# Side-chain changes in a minibinder against a Neisseriaceae pyrophosphokinase

The starting design is a 75-residue minibinder that lays its first and third helices against a helix and a neighbouring strand of its target, 2-amino-4-hydroxy-6-hydroxymethyldihydropteridine pyrophosphokinase from Neisseriaceae. Every structure and every effect on binding described here is a computational prediction, and none has been measured.

Target sequence: MNPVYIALGSNLAQPVRQLQSALAALAAHPSVQVAACSSFYRTAPVGYDEQPDFINAVALLQTDLPPPELLRVLQAAEEAAGRVRSFRNAPRTLDLDIIDYGGQVWDTPDLQLPHPRAAERGFVMVPLAEIAPQHRLPSQQQTAAELAAALAGQRVVKLDATLFR

Starting binder sequence: QNYKAPARYQRAMLDLMIAIHRRRGGGSPELRAEIERVIARLEELIRLYEAEPSEEVEAEFDRLLIRLIILVSQQ

Structure prediction before any mutation:
């Protein structure tokens, strides 16, 4: 079993429910375990203030699926979430990305590991730091906690009952 | 076609996770006991929400649902 960090994101109707449904679908897969999941975070759109806020999380999976097969499983989960919500003007599917597959390095047209932009994104590094503060991505000398602190200028707000209004 | 009722969503998600748990039945005695404890609490939270909707109850449900997903995935 290999440890895999994935990023989850949605800015569509009921994004928390989309993330929960995606996690349930992954947990139902016989070759994938959901070992941990961060809190949900709300993030402001970068560049445009007219975009809806995103809800983001990071999960730790355990799997023996090779990276290309896991990518296909994640893509199927994205499609299933979209299919459940599909009607003429249905919201887009959630985004599931592999951040780090057991420290492996892949550079193919269809798969780049570790995710090439994860370390620059507060909406990835802040949730990752919550569940794995000491983790280092293969290409990074700093820990997730250090990278998240360096990205504090990006607005990333942890959700709870008091803040979720 | 428009799903807005939190109680209906809560029930559907809990029922899905219970079905997966029953189908698998695996894991240590400690894991299975924790799953049953979390299921029992989630059932109580649905009942509390149906009696009196509140954001606090909904938030606790959401956190425990994620916990249940994690536990069941380990079976």
């Amino acid at each position: 079993m290999n440890p895999v960090y994935i990023a989850l994101g949605s800015n569509l109707a009921q994004p928390v429910r989309q993330l929960q449904s995606a996690l349930a679908a992954l947990a139902a897969h016989p070759s994938v375990q959901v070992a941990a999941c961060s809190s949900f975070y709300r993030t402001a759109p970068v560049g445009y203030d007219e975009q809806p806020d995103f809800i983001n999380a990071v999960a730790l999976l355990q799997t023996d699926l090779p990276p290309p097969e896991l990518l296909r499983v994640l893509q199927a989960a994205e499609e299933a979430a979209g299919r459940v919500r599909s009607f003429r003007n249905a919201p887009r599917t959630l985004d599931l990305d592999i951040i780090d597959y057991g420290g492996q390095v892949w550079d193919t047209p269809d798969l780049q590991l570790p995710h090439p932009r994860a370390a620059e994104r507060g909406f990835v590094m802040v949730p990752l730091a919550e569940i794995a503060p000491q983790h280092r991505l293969p290409s990074q000398q700093q820990t997730a906690a250090e990278l998240a602190a360096a990205l504090a200028g990006q607005r990333v707000v942890k959700l709870d009952a008091t803040l979720f209004r | 076609q428009n799903y807005k009722a939190p109680a209906r969503y809560q029930r559907a998600m809990l029922d899905l996770m219970i079905a997966i748990h029953r189908r698998r039945g695996g894991g240590s005695p400690e894991l299975r006991a924790e799953i049953e404890r979390v299921i029992a609490r989630l059932e109580e939270l649905i009942r509390l929400y149906e009696a009196e909707p509140s954001e606090e109850v909904e938030a606790e449900f959401d956190r425990l649902l994620i916990r249940l997903i994690i536990l069941v995935s380990q079976q």

The binder's helix 1 follows the target helix from Arg17 to Ala28. Helix 3 runs alongside, touching both that helix and the target strand around Val34.

1. In binder helix 3, Ile66 rests on target Phe40, while Ser73 sits against Ala27, Gln33 and Val34 and hydrogen-bonds to the Val34 backbone. Would Ile66→Phe + Ser73→Val outcompete the starting design? No, it is predicted to lose by a wide margin. The binder can no longer be placed reliably. Valine lacks serine's hydroxyl and phenylalanine needs more room than isoleucine, so either change could be responsible.

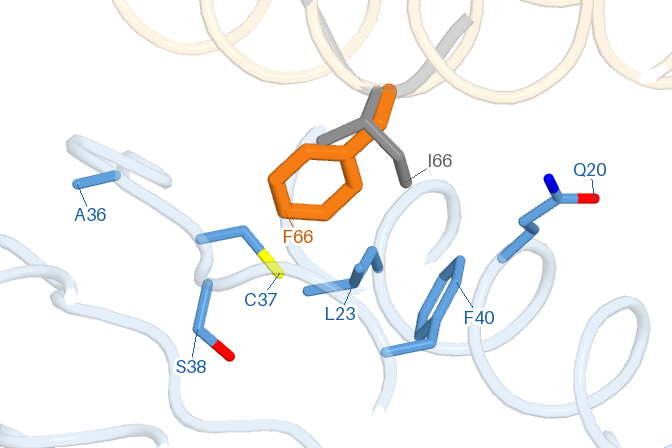
Ile66→Phe overlaid on the starting pose near target Gln20, Leu23 and Phe40, with the old side chain gray, the new one orange and target residues blue. Only one of the repeated predictions is pictured each time, with dashes for its possible hydrogen bonds; the text follows the consensus of the predictions, so the two can differ.

2. Binder Tyr3 grazes target Gln14 and Arg17, and binder Ile70 lies on Ala36 in the target strand. Does Tyr3→Gln + Ile70→Trp gain or lose affinity compared with the start? It loses a great deal of predicted affinity. No dependable binding position emerges. Since Tyr3 makes so little contact, the likelier cause is tryptophan crowding the strand.

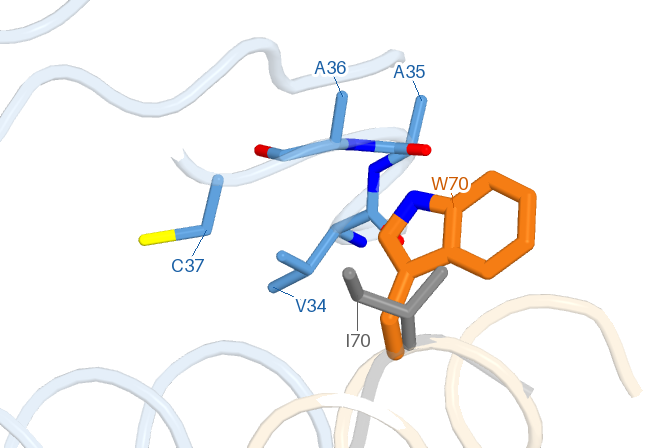
Ile70→Trp overlaid on the starting pose beside target Val34, Ala35, Ala36 and Cys37.

3. Binder Met13 brushes target Gln20, Ser21 and Ala24, while Ile70 covers target Ala36. In which direction does Met13→Tyr + Ile70→Trp move binding? Downward: modelled binding falls far below that of the start. The placement is again uncertain. A second failure with Trp70 strengthens the suspicion that this site has no room for it, although it is never tested alone.

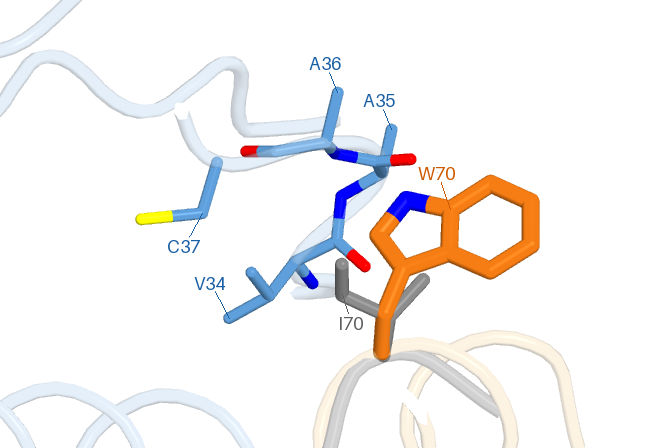
Ile70→Trp laid onto the starting pose along the target strand from Val34 to Cys37.

4. Binder Tyr9 leans on target Arg17 and hydrogen-bonds to Gln20, while Ile66 meets target Phe40. Would Tyr9→Ala + Ile66→Tyr hurt the starting design's grip? Yes, it is expected to weaken binding greatly. The complex is too uncertain to read contacts from. Alanine gives up both ring and hydroxyl at position 9, and a ring at position 66 may be too bulky.

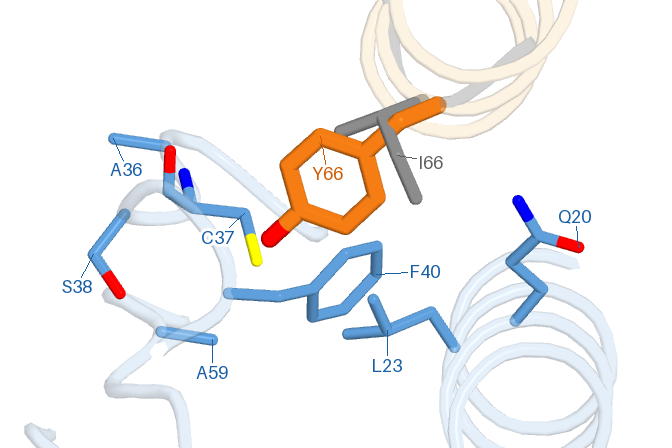
Ile66→Tyr overlaid on the starting pose near target Gln20, Leu23, Cys37 and Phe40.

5. Binder Met13 lightly touches the target helix, and Ser73 bonds to the backbone of target Val34. Will Met13→Asn + Ser73→Asn let the binder engage more strongly than the start? No, it is predicted to engage far less strongly. No convincing arrangement is found. With both valine and asparagine appearing in failed designs, position 73 may need serine's small size as well as its hydroxyl, but neither change is isolated.

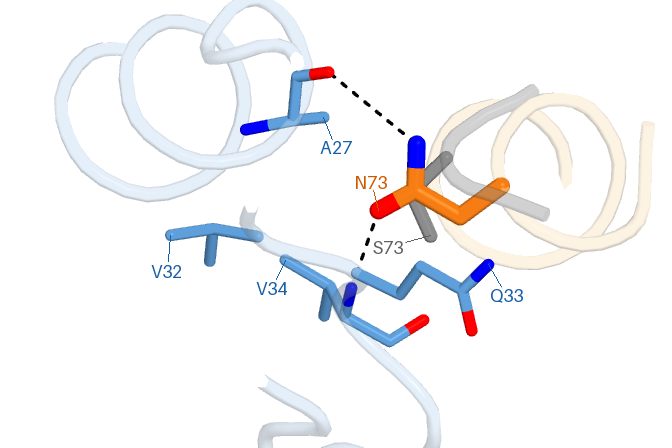
Ser73→Asn beside target Ala27, Val32, Gln33 and Val34.

6. Binder Tyr9 contacts target Arg17 and Gln20, and Glu55 forms a salt bridge with target Arg165. Would Tyr9→Trp + Glu55→His outcompete the starting design? Yes, the prediction is that it would, and it becomes the current lead. Trp9 lies against both Arg17 and Gln20, while His55 has no lasting partner. Binder Asp62 now rests against Gln20, and their hydrogen bond involves the backbone. The broader ring plausibly outweighs the lost polar contacts, though the credit belongs to the pair.

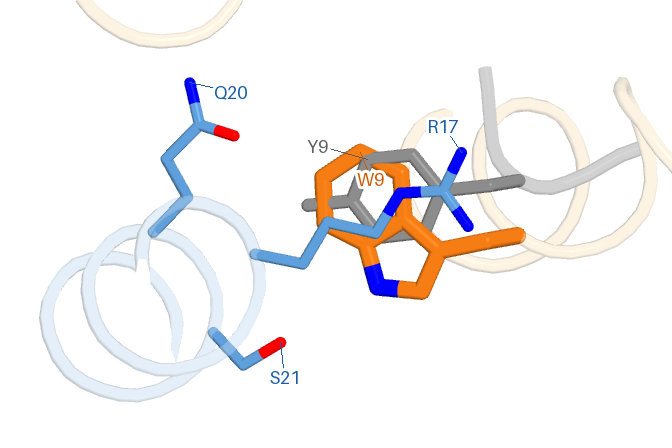
Tyr9→Trp beside target Arg17, Gln20 and Ser21.

7. In binder helix 3, Leu65 presses on target Gln20, and Arg67 makes no consistent contact. Does Leu65→Met + Arg67→His gain or lose affinity against the current lead? Neither: computed affinity is about the same, and the changes are not kept. Met65 only skims Gln20 and His67 stays unengaged. Elsewhere, binder Met13 gains contact with Gln20 and Ile66 with Cys37, while Ile69 loses Val34 and Ile70 loses Ala35. These shifts may roughly cancel.

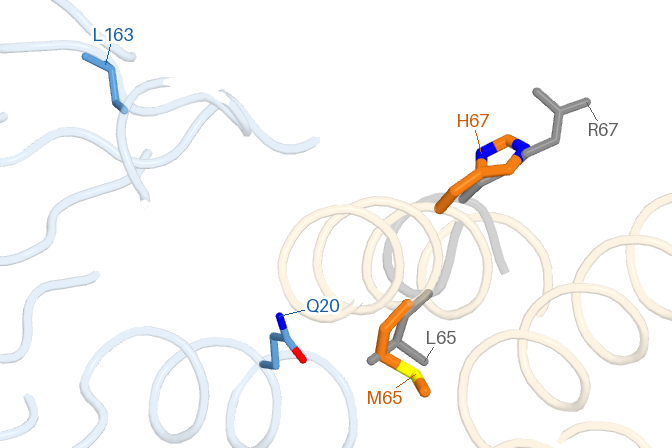
Leu65→Met + Arg67→His with target Gln20 and Leu163.

8. In the current lead, Gln10 grazes target Arg17 and Met13 rests on target Ser21. Which way does Gln10→Met + Met13→Gln move binding? Upward: predicted binding improves, and both changes are carried forward. The new side chains make only light contact, Met10 with Arg17 and Gln13 with Ser21 and Ala24. Binder Ile20 now reaches target Ala27, and the salt bridge to Arg17 passes from binder Glu58 to Asp62. The benefit may come indirectly, through how the helices settle.

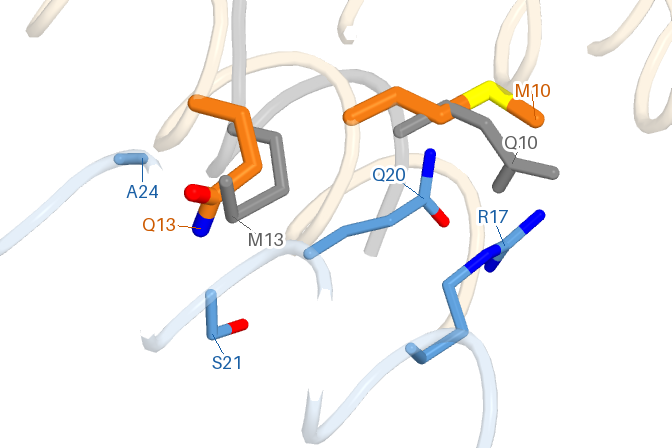
Gln10→Met + Met13→Gln beside target Arg17, Gln20, Ser21 and Ala24.

9. Binder Asp62 now pairs with target Arg17 and contacts Gln20, while Ile70 covers target Ala35 and Ala36. Would Asp62→Asn + Ile70→Gly hurt the current lead's grip? Yes, modelled binding is much weaker. Asn62 keeps the Gln20 contacts, but the salt bridge returns to binder Glu58, and Gly70 merely brushes target Val34. Lost charge, lost cover over the strand and glycine's tendency to destabilize helices could all contribute.

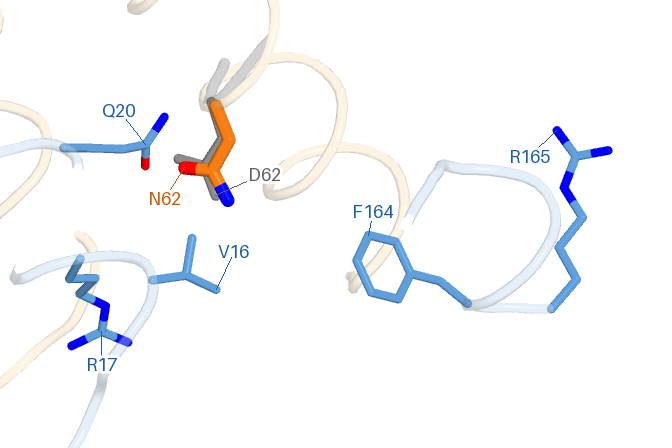
Asp62→Asn near target Val16, Arg17, Gln20 and Arg165.

10. Binder Gln13 lightly touches target Ser21 and Ala24, and Arg24 hydrogen-bonds to the backbone of target Ala27 and Val32. Will Gln13→Asp + Arg24→Leu engage the target more strongly than the current lead? No, far less strongly, according to the prediction. The binder's position becomes unreliable. Leucine's side chain cannot make arginine's hydrogen bonds, and a charge at position 13 may add a penalty.

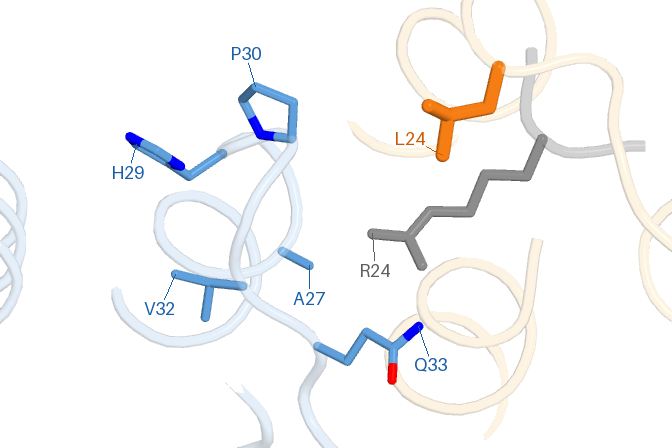
Arg24→Leu near target Ala27, His29, Pro30 and Val32.

11. Binder Pro6, early in helix 1, just reaches target Arg17. Would Pro6→Ala outcompete the current lead? Yes, it is expected to, and this design takes over. Ala6 touches Arg17 just as lightly, so the contacts do not explain the gain. One possibility is that alanine lets the start of the helix adopt a more favorable shape.

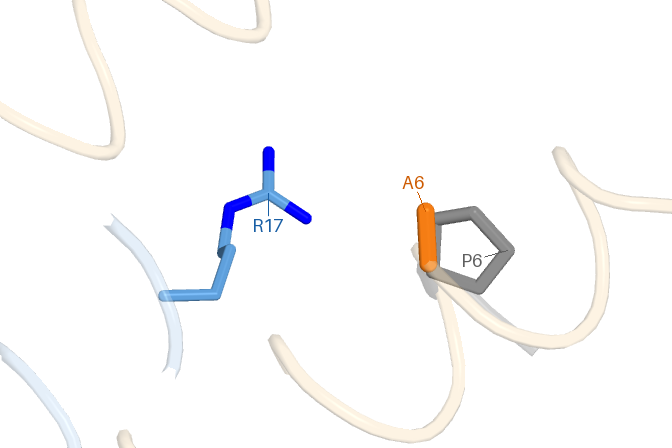
Pro6→Ala beside target Arg17.

12. In the current lead, Arg24 hydrogen-bonds to the backbone of target Ala27, His29 and Val32, where the target helix turns toward the strand. Does Arg24→Met gain or lose affinity? It suffers a large loss of predicted affinity. Met24 finds no stable contact and the binder shifts, parting its His55 from target Arg165 and its Ala59 from target Ala161. This single change suggests that arginine's hydrogen bonds anchor the whole arrangement, which also fits the leucine result.

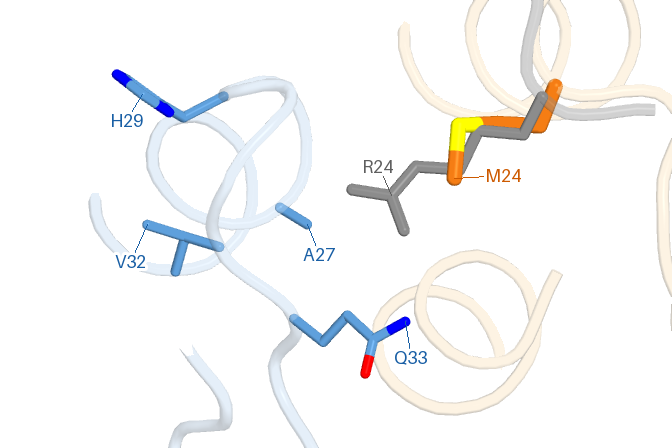
Arg24→Met near target Ala27, His29, Val32 and Gln33.

13. Binder Leu16 sits on target Ala24, and Ile20 on target Ala27 and Ala28. In which direction does Leu16→Phe + Ile20→Tyr take binding from the current lead? Downward: computed binding deteriorates sharply. No trustworthy placement remains. These alanines form a low surface that lets the helices approach closely, and aromatic rings may hold them apart.

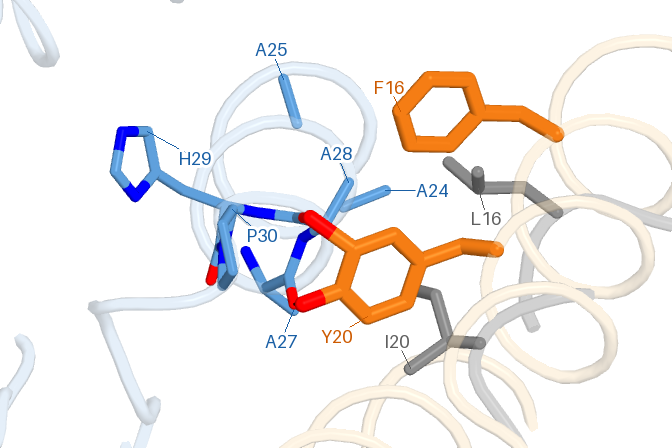
Leu16→Phe + Ile20→Tyr facing target Ala24, Ala25, Ala27 and Ala28.

14. Binder Ile20 covers target Ala27 and Ala28, while Ile69 nestles among target Leu23, Ala24 and Val34. Would Ile20→Tyr + Ile69→Ser hurt the current lead's grip? Yes, binding is predicted to weaken severely. The new contacts cannot be read with confidence. Tyr20 may again be too large, and serine probably leaves a nonpolar space between the target's helix and strand unfilled.

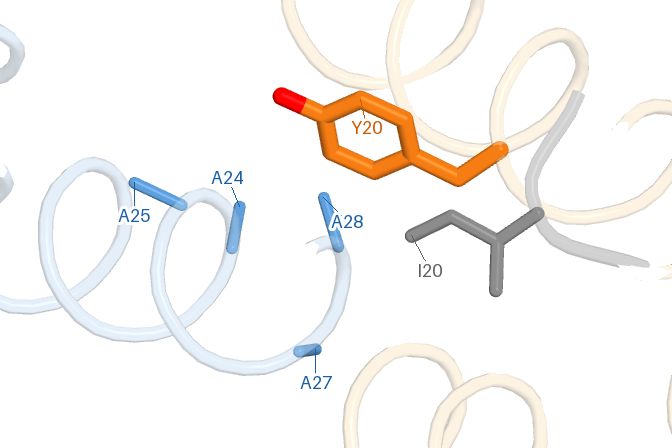
Ile20→Tyr facing target Ala24, Ala25, Ala27 and Ala28.

15. Binder Met10 skims target Arg17, and Glu36 in helix 2 has no regular contact with the target. Will Met10→Gln + Glu36→Arg let the binder engage more strongly? No, it is modelled to engage about as strongly, and the current lead stays. Neither new residue holds a contact. Restoring Gln10 at no apparent cost suggests that Gln13 matters more in design 8, provided Arg36 is not masking a loss.

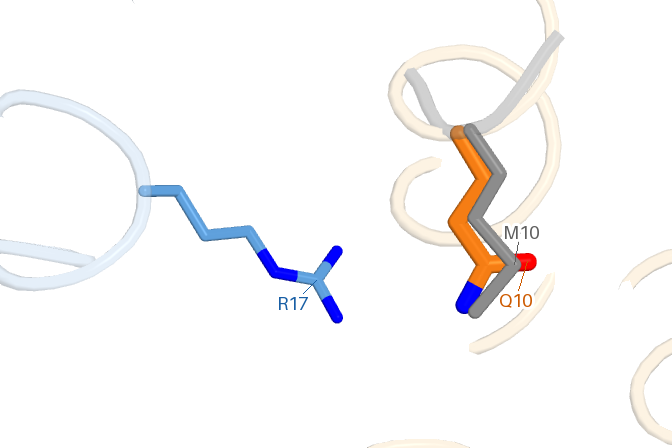
Met10→Gln beside target Arg17.

16. In the current lead, Trp9 lies across target Arg17 and Gln20 and hydrogen-bonds to Ser21. Would Trp9→Asp outcompete it? No, it is predicted to lose. Asp9 bonds to target Gln14 instead. Despite new hydrogen bonds elsewhere, binder Leu16 loses target Ala24, Ile20 loses Ala27, and Arg23 loses its bond to the Ala28 backbone. The large ring appears to help seat helix 1 along its length.

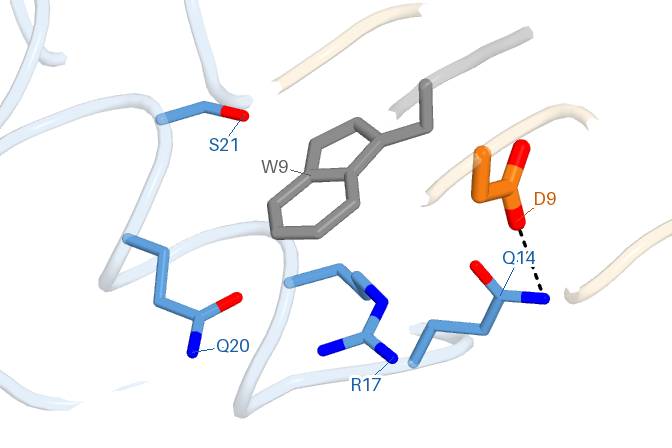
Trp9→Asp with target Gln14, Arg17, Gln20 and Ser21.

17. In the current lead, His55 rests against target Arg165, and Asp62 meets target Gln20 through close contact and a backbone hydrogen bond. Does His55→Glu + Asp62→Asn gain or lose affinity? It loses heavily in computed affinity. Glu55 does not recover its original salt bridge, and Asn62 stays against Gln20 without the hydrogen bond. Both designs containing Asn62 fare very poorly, so a negative charge near target Arg17 may matter even without a persistent salt bridge.

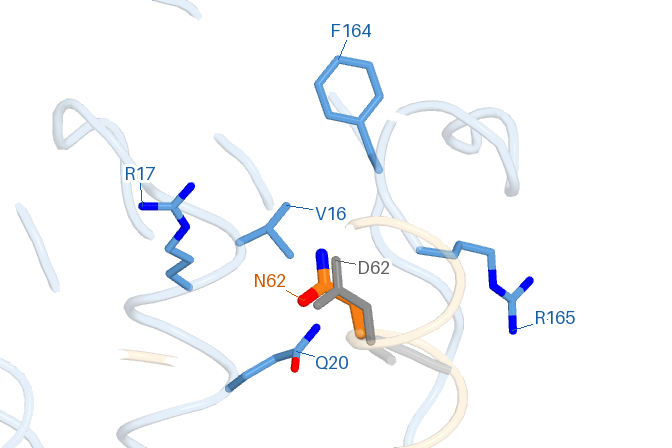
Asp62→Asn among target Arg17, Gln20, Phe164 and Arg165.

18. Binder Trp9 engages target Arg17, Gln20 and Ser21, and His55 touches target Arg165. Which way does Trp9→Tyr + His55→Glu, a return to the starting residues, move binding? Downward: predicted binding is weaker than in the current lead. Tyr9 touches Arg17 and bonds to Gln20, while Glu55 stays unpaired. Binder Leu16 loses target Ala24 and Ile20 loses Ala27, just as with Asp9, which supports a seating role for tryptophan. The drop is milder than in design 17, which shares Glu55, pointing to an added cost from Asn62 there.

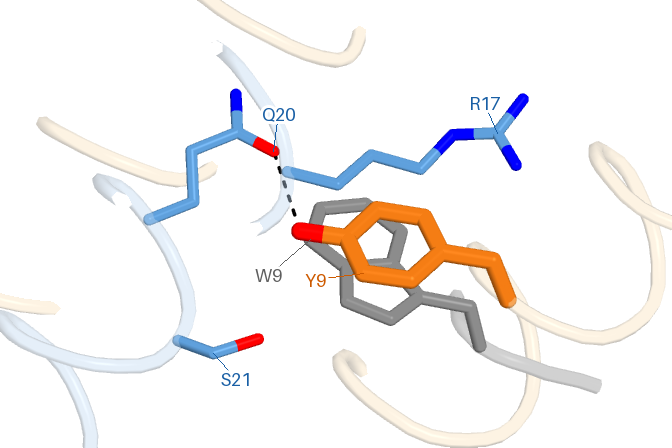
Trp9→Tyr beside target Arg17, Gln20 and Ser21.

The best design overall is design 11, which carries Pro6→Ala + Tyr9→Trp + Gln10→Met + Met13→Gln + Glu55→His. It is predicted to bind far better than the start, and its interface is modelled with confidence.

Final binder sequence: QNYKAAARWMRAQLDLMIAIHRRRGGGSPELRAEIERVIARLEELIRLYEAEPSHEVEAEFDRLLIRLIILVSQQ

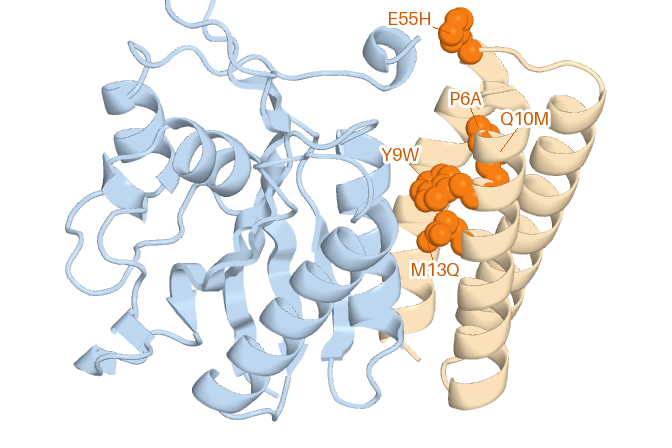
The whole final complex, with the target pale blue, the binder pale orange and the side chains that differ from the start shown as orange spheres.

Against this target, the predictions favor a binder held at both ends of the target helix. At one end, tryptophan at binder position 9 covers target Arg17 and Gln20 and bonds to Ser21. At the other, arginine at position 24 bonds to the target backbone. Single changes support both choices, as well as alanine over proline at position 6.

The remaining preferences rest on paired changes and are less certain. They favor leucine or isoleucine at binder positions 16, 20, 66, 69 and 70, over the target's largely nonpolar helix and strand, with a small serine at 73 bonding to the target Val34 backbone. Aspartate at 62 and probably glutamine at 13 are also preferred, while positions 10, 36, 65 and 67 tolerate the changes tried. The things to avoid are aromatic bulk in the closely fitted middle of the interface, shrinking the isoleucines at 69 and 70, and replacing the hydrogen-bonding side chains at 24 and 73 with nonpolar ones.